Researcher: The target is an HTH araC/xylS-type domain-containing protein from Cecembia lonarensis: MVSPIVMDYLDFNQRRIAHIHRLLFLEKKYLDPDFDLASLSAELGVKVEQLEGLIFSIYRKSFVGLIRQLRVEALFNAIPLQQPIADKETFAKQFGFESFEEMEENYYIEMNQAFPKF

The starting nanobody is: QVQLVESGGGSVQPGESLRLSCQASGRTSGIVAMAWYRQAPGKQRELVARIVLYGFTQYGDSAWGRFTISRDNTRNTVYLQMTSLNVEDTAVYYCNGQPLDPFDITETDDYWGRGTQVTVSS

Here is the predicted structure of the unmutated complex.
């Protein structure tokens, strides 16, 4: 049996989960290089420590790990069979990375292989 | 109080497909994720696939590219579609339901089904 206090806690966190889902998967906020744990904390009205625990509970990943995965997946889906990259830094920022070097590093972490040379 | 009942297990030949089902009943509103785990004899239980509330999915290494987890919210049922089965997929498959308790406030453990046997042999 679940008490009224526990039911209020569960309902409160389900609304938080819906809000996180909207920001990540509908609005794709991770594509903004300035999106970080502090800004998400402020948006949800939840302390950073509580938010990190909630993210791990939901996705079984740290915030940093989740954002890296989402950014790399967006990058991977945007790579055509053949594509010259004219402006590497602008390209990287399109996917939420602050630099091309950061993009390459995160790609390697997620894909366990180097970003393709163009 | 959540009960998880698996079905769809059985014996098949290599290369064939199976679809596992897990129906959840009871107080399911507090479940944030549903998952399939498996355990082969002499091995540790391992994640096969996990589906989070609102549809985010995650796959274990052994399932990637061959198995698909999906959810029918109207029936409180989670499915595992398994294709291209091979002998290494032989295991007991367990349904798992994860309650939303990020700080262990309710001290609620995950919910587990009793498991369904999948056997792949020629």
């Amino acid at each position: 049996m679940v008490s009224p206090i526990v039911m209020d806690y569960l309902d409160f966190n389900q609304r938080r989960i819906a809000h996180i889902h909207r920001l990540l998967f509908l609005e794709k906020k991770y594509l903004d290089p300035d999106f970080d744990l502090a800004s998400l904390s402020a948006e949800l009205g939840v302390k950073v420590e509580q938010l990190e625990g909630l993210i791990f509970s939901i996705y079984r990943k740290s915030f940093v790990g989740l954002i890296r995965q989402l950014r790399v997946e967006a990058l991977f889906n945007a790579i055509p069979l053949q594509q010259p990259i004219a402006d590497k830094e602008t390209f990287a920022k399109q996917f939420g990375f602050e630099s091309f070097e950061e993009m390459e590093e995160n790609y390697y972490i997620e894909m366990n292989q180097a970003f393709p040379k163009f | 109080q959540v009960q998880l009942v698996e079905s769809g297990g059985g014996s098949v030949q290599p290369g064939e497909s199976l679809r596992l089902s897990c129906q959840a009943s009871g107080r399911t509103s507090g479940i944030v994720a549903m998952a399939w785990y498996r355990q082969a004899p002499g091995k540790q239980r391992e994640l096969v696939a996990r589906i989070v509330l609102y549809g985010f999915t995650q796959y274990g290494d052994s399932a990637w590219g061959r198995f698909t987890i999906s959810r029918d919210n109207t029936r409180n049922t989670v499915y595992l579609q398994m294709t291209s089965l091979n002998v290494e997929d032989t295991a007991v498959y367990y349904c798992n339901g994860q309650p939303l308790d990020p700080f262990d406030i309710t001290e609620t453990d995950d919910y587990w089904g009793r498991g369904t046997q999948v056997t792949v042999s020629s």

Modeller: All structures and binding changes here are computed predictions, not laboratory measurements.

Researcher: Numbering sequentially along each chain, the first mutant is I105F in CDR3, where Ile105 rests against target Tyr9. What happens?

Modeller: It is predicted to strengthen binding and becomes the template. The binder shifts, and Phe105 meets target Gln50 and Leu54, taking over from binder Phe103 and Pro102, with a backbone hydrogen bond to target Ser57. The ring probably covers this helical surface better.

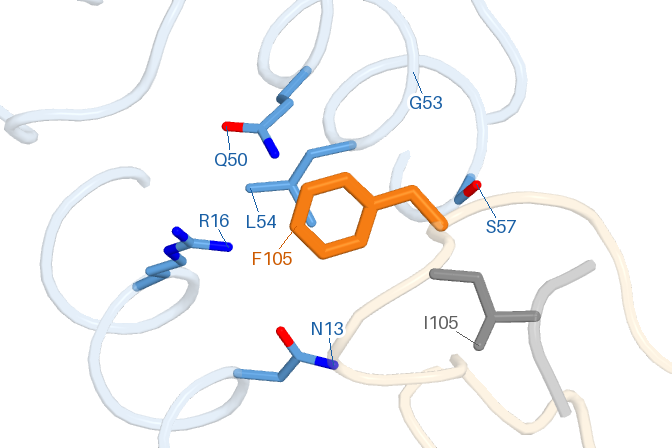
I105F near target Gln50, Leu54 and Ser57, with the old side chain in gray overlaid on the new pose, the new one orange and the target blue. The close-ups each come from a single predicted structure, whose polar contacts are dashed; the discussion ignores those that don't recur across predictions.

Researcher: What about L53E, Y54T and F105I? In CDR2, Leu53 touches target Ile17, while Tyr54 touches Ile17, Ala18 and His21, with a backbone hydrogen bond to His21. Phe105 lies on target Gln50 and Leu54.

Modeller: A large predicted loss, with no reliable placement of the binder. Removing two rings and putting a charge beside a nonpolar patch could each contribute.

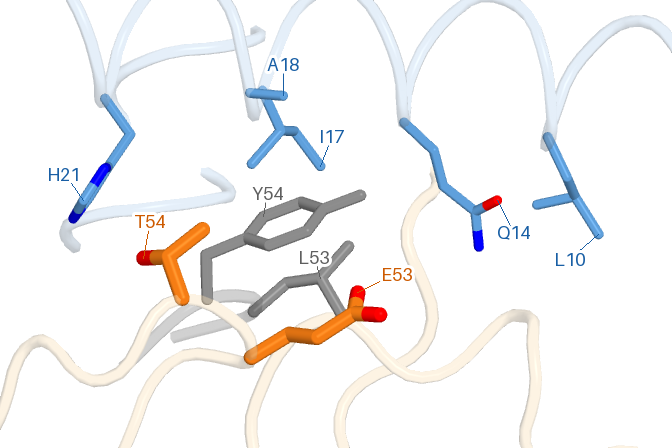
Y54T and L53E near target Ile17, Ala18 and His21.

Researcher: And Y54W with F56R? Tyr54 sits by target His21, and binder Phe56 nestles among target Phe25, Tyr59 and Leu66.

Modeller: The pair is expected to hurt badly, and no dependable complex emerges. Arginine may suit that hydrophobic cluster poorly, or tryptophan may be too bulky, but their effects cannot be separated.

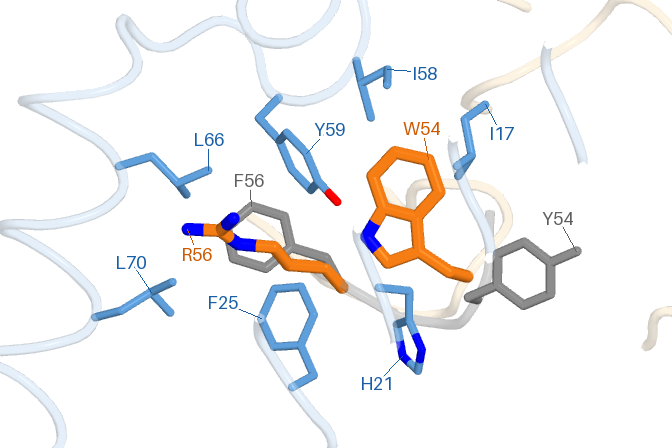
Y54W and F56R overlaid on the template's pose, near target His21, Phe25 and Tyr59.

Researcher: How does S29Q with Q58W fare? Ser29 in CDR1 has a backbone hydrogen bond with target Gln14, and Gln58 in CDR2 bonds to the backbone of target Tyr59.

Modeller: Binding is predicted to weaken sharply, leaving the new contacts uncertain. Both side chains grow, which might crowd these close polar contacts.

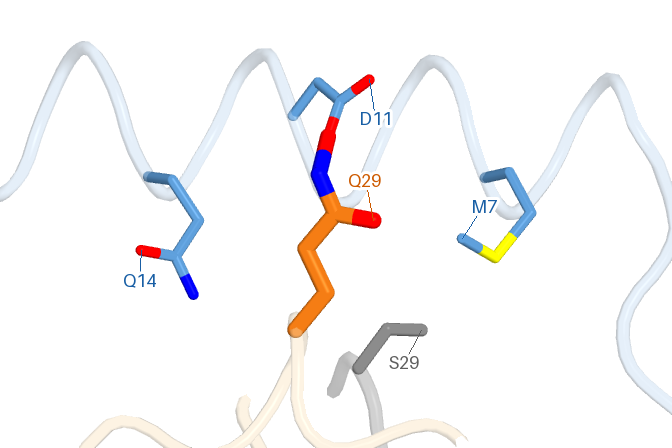
S29Q near target Met7, Asp11 and Gln14.

Researcher: What does Y54R do alone, replacing the ring that lies on target Ile17, Ala18 and His21?

Modeller: It is expected to hurt greatly, and the binder has no trustworthy pose. A long, positively charged side chain is probably a poor match for this largely nonpolar helix face.

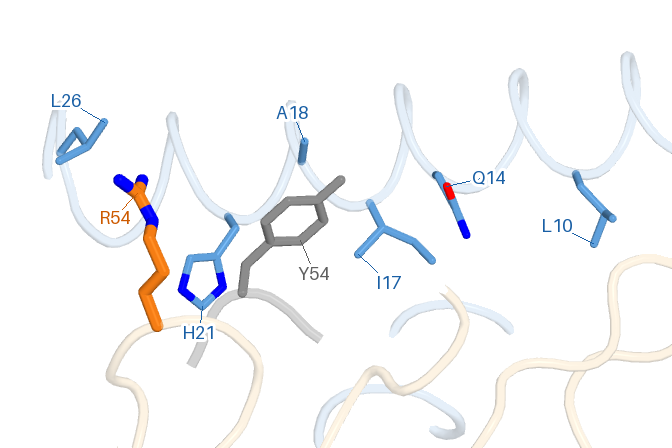
Y54R near target Ile17, Ala18 and His21.

Researcher: In CDR3, Leu100 only grazes target Asn13, Leu54, Ser57 and Ile58. What comes of L100Y?

Modeller: A predicted loss. Tyr100 presses against target Asn13, Ile17, Leu54 and Ile58, but binder Phe105 gives up target Leu54 and its bond to Ser57 while picking up the target's Phe56. The larger residue seems to gain its contacts by displacing a useful neighbour.

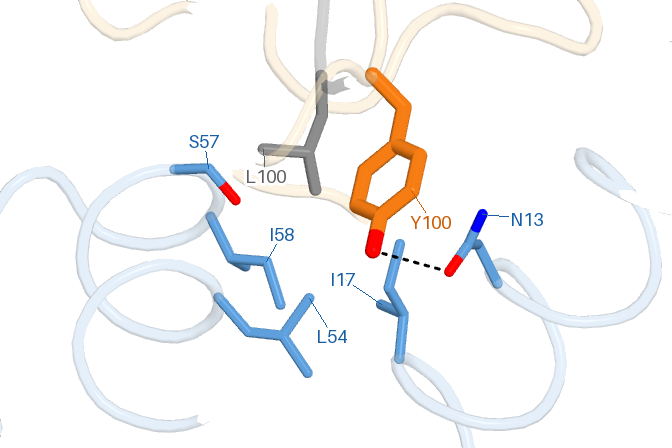
L100Y among target Asn13, Ile17, Leu54 and Ile58.

Researcher: Arg50 in CDR2 hydrogen bonds to the backbone of target Ile58 and lies against target Arg60, despite their like charges. What about R50K?

Modeller: The predicted loss is large, with no settled binding arrangement. Lysine keeps the charge, so the important feature is probably arginine's flat guanidinium group, which can stack and donate hydrogen bonds at once.

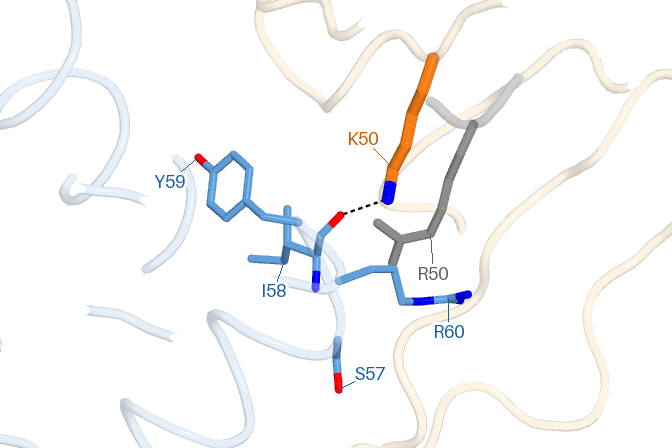
R50K near target Ile58 and Arg60.

Researcher: And R50G, which removes the side chain touching target Ile58 and Arg60 altogether?

Modeller: That too is predicted to weaken binding greatly, and the binder cannot be placed with confidence. Any relief from charge repulsion apparently fails to repay the lost hydrogen bond and packing.

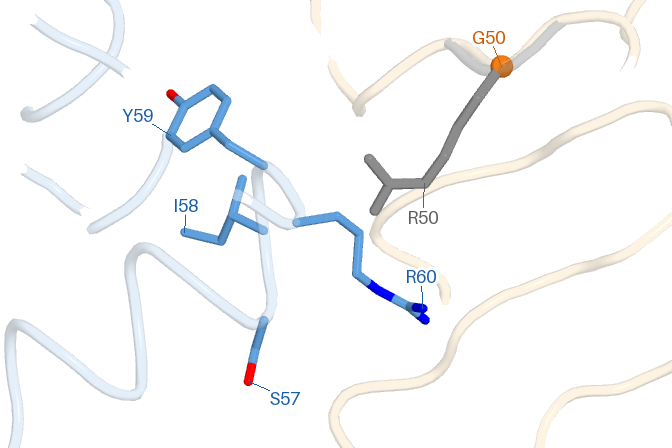
R50G overlaid on the template's pose, near target Ile58 and Arg60.

Researcher: What about L53D, Y54P and F105I? Leu53 and Tyr54 share target Ile17, Tyr54 also reaches Ala18 and His21, and Phe105 covers target Gln50 and Leu54.

Modeller: Together they are expected to hurt. In a shifted pose, Asp53 makes a backbone hydrogen bond with target His21, and Pro54 touches His21 and Phe25. Ile105 moves to target Val6 and Tyr9. Reversing the helpful I105F plausibly contributes, though this mutant does not isolate it.

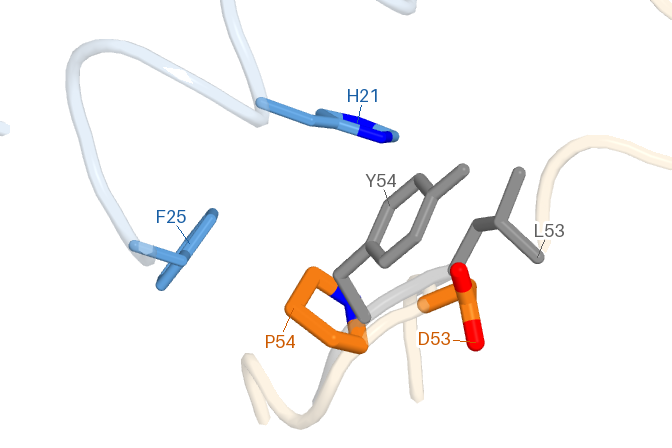
Y54P and L53D near target His21 and Phe25, with the old binder overlaid on the new pose.

Researcher: Asp110 in CDR3 forms a salt bridge with target Arg60. Does D110E matter?

Modeller: Predicted binding is essentially unchanged. Glutamate keeps the salt bridge, so the extra length seems tolerated. The template still carries only I105F.

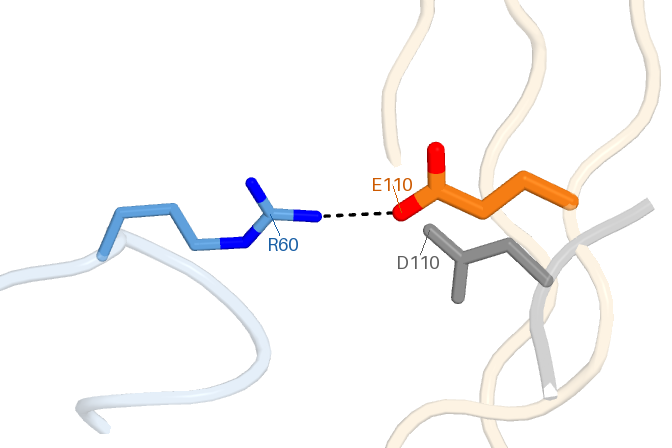
D110E beside target Arg60.

Researcher: How about P99L, D101N and P102F in CDR3? Pro99 has no lasting target contact, Asp101 brushes target Asn13, and Pro102 skims target Phe12, Asn13 and Arg16.

Modeller: A predicted gain, and all three join the template. Phe102 lies on target Val6 and Tyr9, with a backbone hydrogen bond to Tyr9. Asn101 just reaches that tyrosine, while Leu99 holds no steady contact. Binder Thr106 gains target Gly53 and a backbone bond with Ser57, as binder Gln98 loses its own bond there. The new ring may help, as may freeing the loop from two prolines.

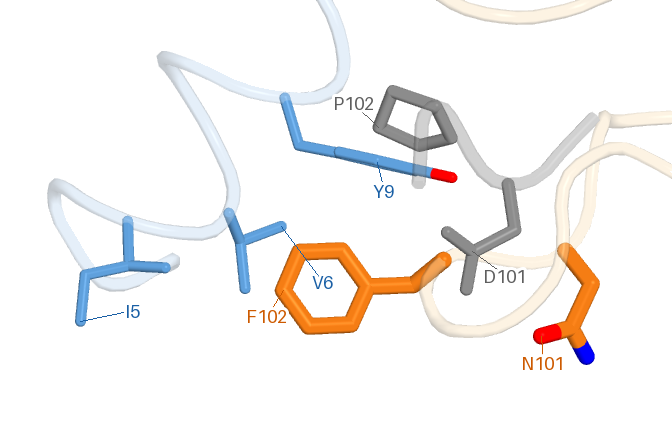
P102F and D101N near target Val6 and Tyr9, with the old binder overlaid on the new pose.

Researcher: F102Y, F103Y and F105Y each add a hydroxyl. Phe102 contacts target Val6 and Tyr9, Phe103 grazes Tyr9, and Phe105 now sits on target Val46, Gln50 and Leu54. What follows?

Modeller: This mutant is predicted to weaken binding. Tyr102 keeps its packing but loses the backbone bond, Tyr103 stays peripheral, and Tyr105 trades target Val46 for Tyr9 and Asn13. Hydroxyls may be costly to bury here, though no single substitution can be blamed.

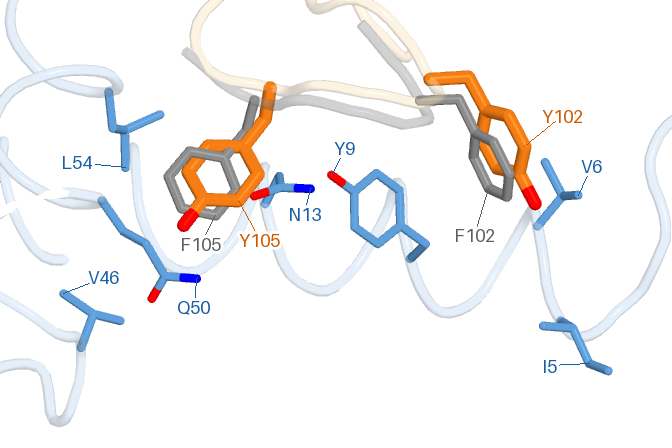
F105Y and F102Y near target Val6, Tyr9, Val46 and Leu54.

Researcher: Binder Phe56 touches target Phe25, Tyr59, Leu66 and Gln69. What does F56L do?

Modeller: It is expected to hurt. Of those partners, Leu56 keeps only Tyr59. Hydrophobicity alone seems insufficient, and spanning this cluster probably takes a broad ring.

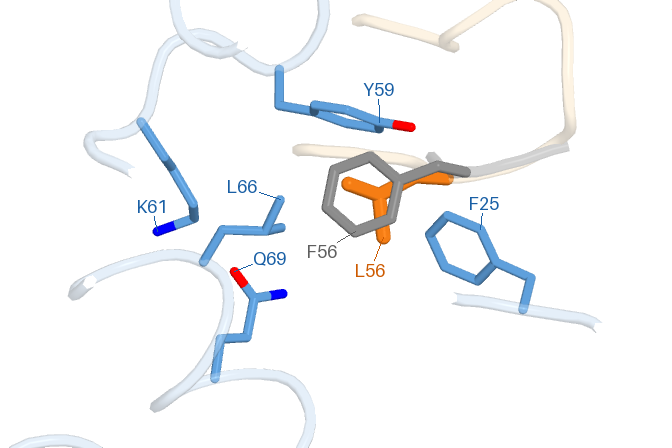
F56L near target Phe25, Tyr59, Leu66 and Gln69.

Researcher: And F105L, where the ring meets target Val46, Gln50 and Leu54?

Modeller: Another predicted loss. Leu105 retains the backbone bond with target Ser57 but leaves that patch for Tyr9 and Asn13. Like isoleucine, it appears to fill the site less well than phenylalanine.

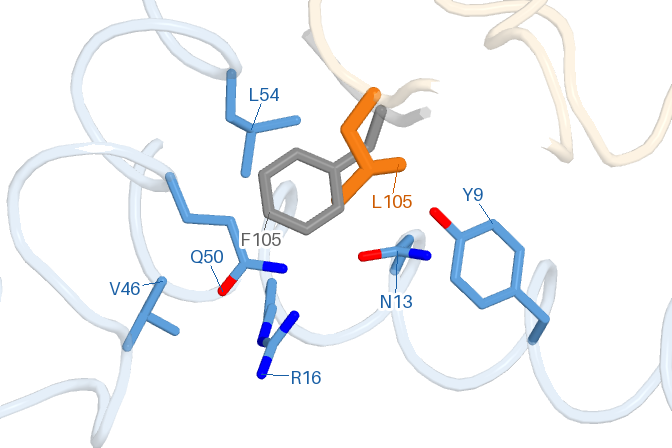
F105L near target Tyr9, Asn13, Val46 and Leu54.

Researcher: Y54F removes just the hydroxyl from the ring against target Ile17, Ala18 and His21. What is the result?

Modeller: Binding is predicted to weaken. Phe54 touches the same residues, although binder Arg50 loses a hydrogen bond to the backbone of target Ser57. The local contacts do not explain the loss.

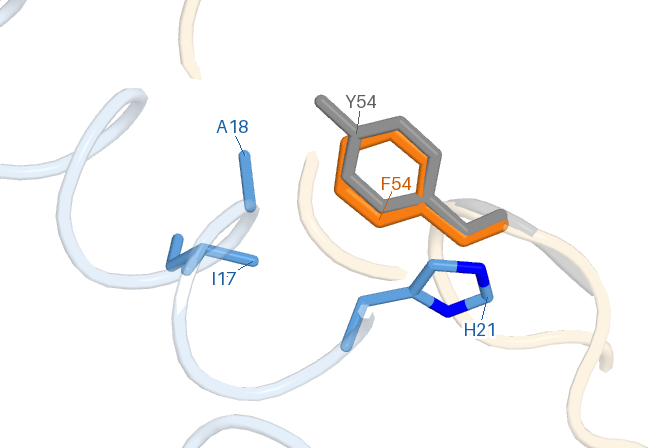
Y54F beside target Ile17, Ala18 and His21.

Researcher: What about Y54L, L100Y and F105W? Tyr54 has those same partners, Leu100 contacts target Asn13, Ile17 and Leu54, and Phe105 occupies the patch around target Val46.

Modeller: They are expected to hurt severely, and no credible pose results. L100Y was already unfavourable in an earlier template, and enlarging two side chains that share target Leu54 may worsen the crowding. The part played by Y54L is unclear.

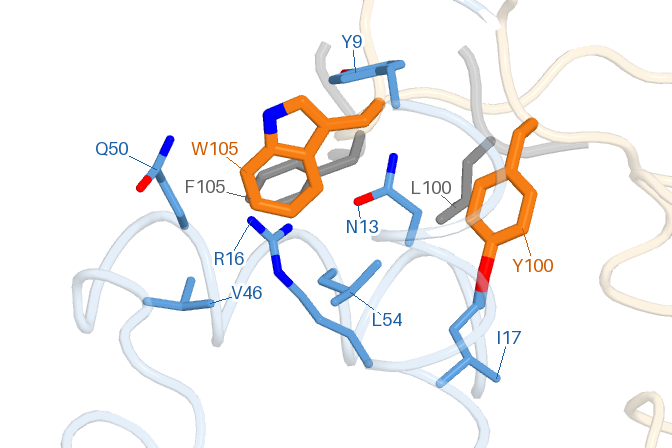
F105W and L100Y near target Asn13, Ile17, Val46 and Leu54.

Researcher: And Y54P with F102D? Tyr54 lies along target Ile17, Ala18 and His21, and Phe102 against target Val6 and Tyr9.

Modeller: The pair is expected to help and enters the template. Pro54 has no persistent contact and Asp102 only brushes target Asn13, so their own contacts do not explain the gain. However, binder Leu53 now reaches target His21 and Phe25, and binder Phe56 adds target Lys61. Proline may reshape CDR2 to its neighbours' benefit, but neither substitution is assessed alone.

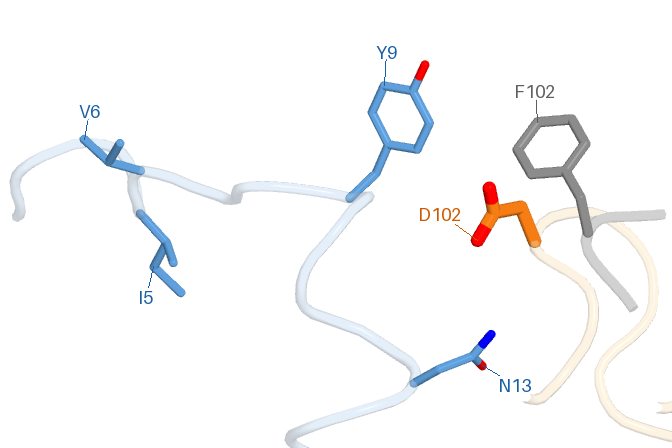
F102D near target Val6, Tyr9 and Asn13.

Researcher: Which design is best overall?

Modeller: The one carrying Y54P, P99L, D101N, P102D and I105F. It shows a large predicted gain over the start, with moderate confidence in the modelled interface: QVQLVESGGGSVQPGESLRLSCQASGRTSGIVAMAWYRQAPGKQRELVARIVLPGFTQYGDSAWGRFTISRDNTRNTVYLQMTSLNVEDTAVYYCNGQLLNDFDFTETDDYWGRGTQVTVSS

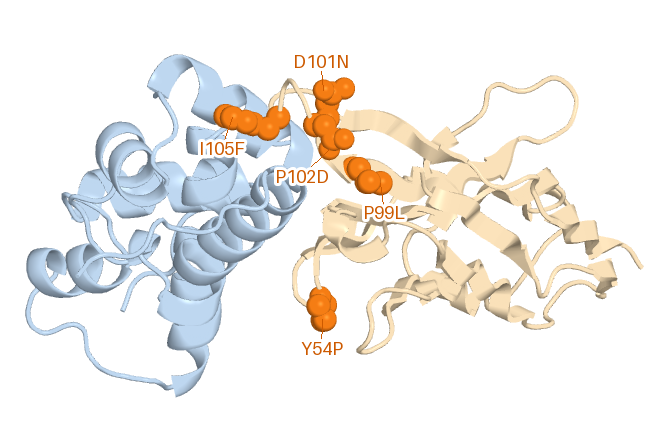
The final complex, with the target pale blue, the binder pale orange and side chains that differ from the start as orange spheres.

Researcher: So what does this target want from a binder?

Modeller: The predictions favour two phenylalanines on largely hydrophobic patches: binder Phe56 against target Phe25, Tyr59 and Leu66, and binder Phe105 against target Val46, Gln50 and Leu54. Leucine is a poorer substitute for either. They also favour arginine at binder position 50, bonding to the backbone of target Ser57 and Ile58 while lying against Arg60.

Around these, the best model keeps binder Leu53 on target His21 and Phe25, Leu100 on target Asn13 and Ile17, and hydrogen bonds from binder Ser29, Gln58 and Gln98. Rings at binder positions 54 and 102 appear dispensable, at least when proline and aspartate arrive together.

The predictions argue against lysine or glycine at binder position 50, arginine or phenylalanine at 54, tyrosine at 100, and converting the CDR3 phenylalanines to tyrosine as a group. They favour side chains that leave the main anchors seated over ones that simply touch more of the target.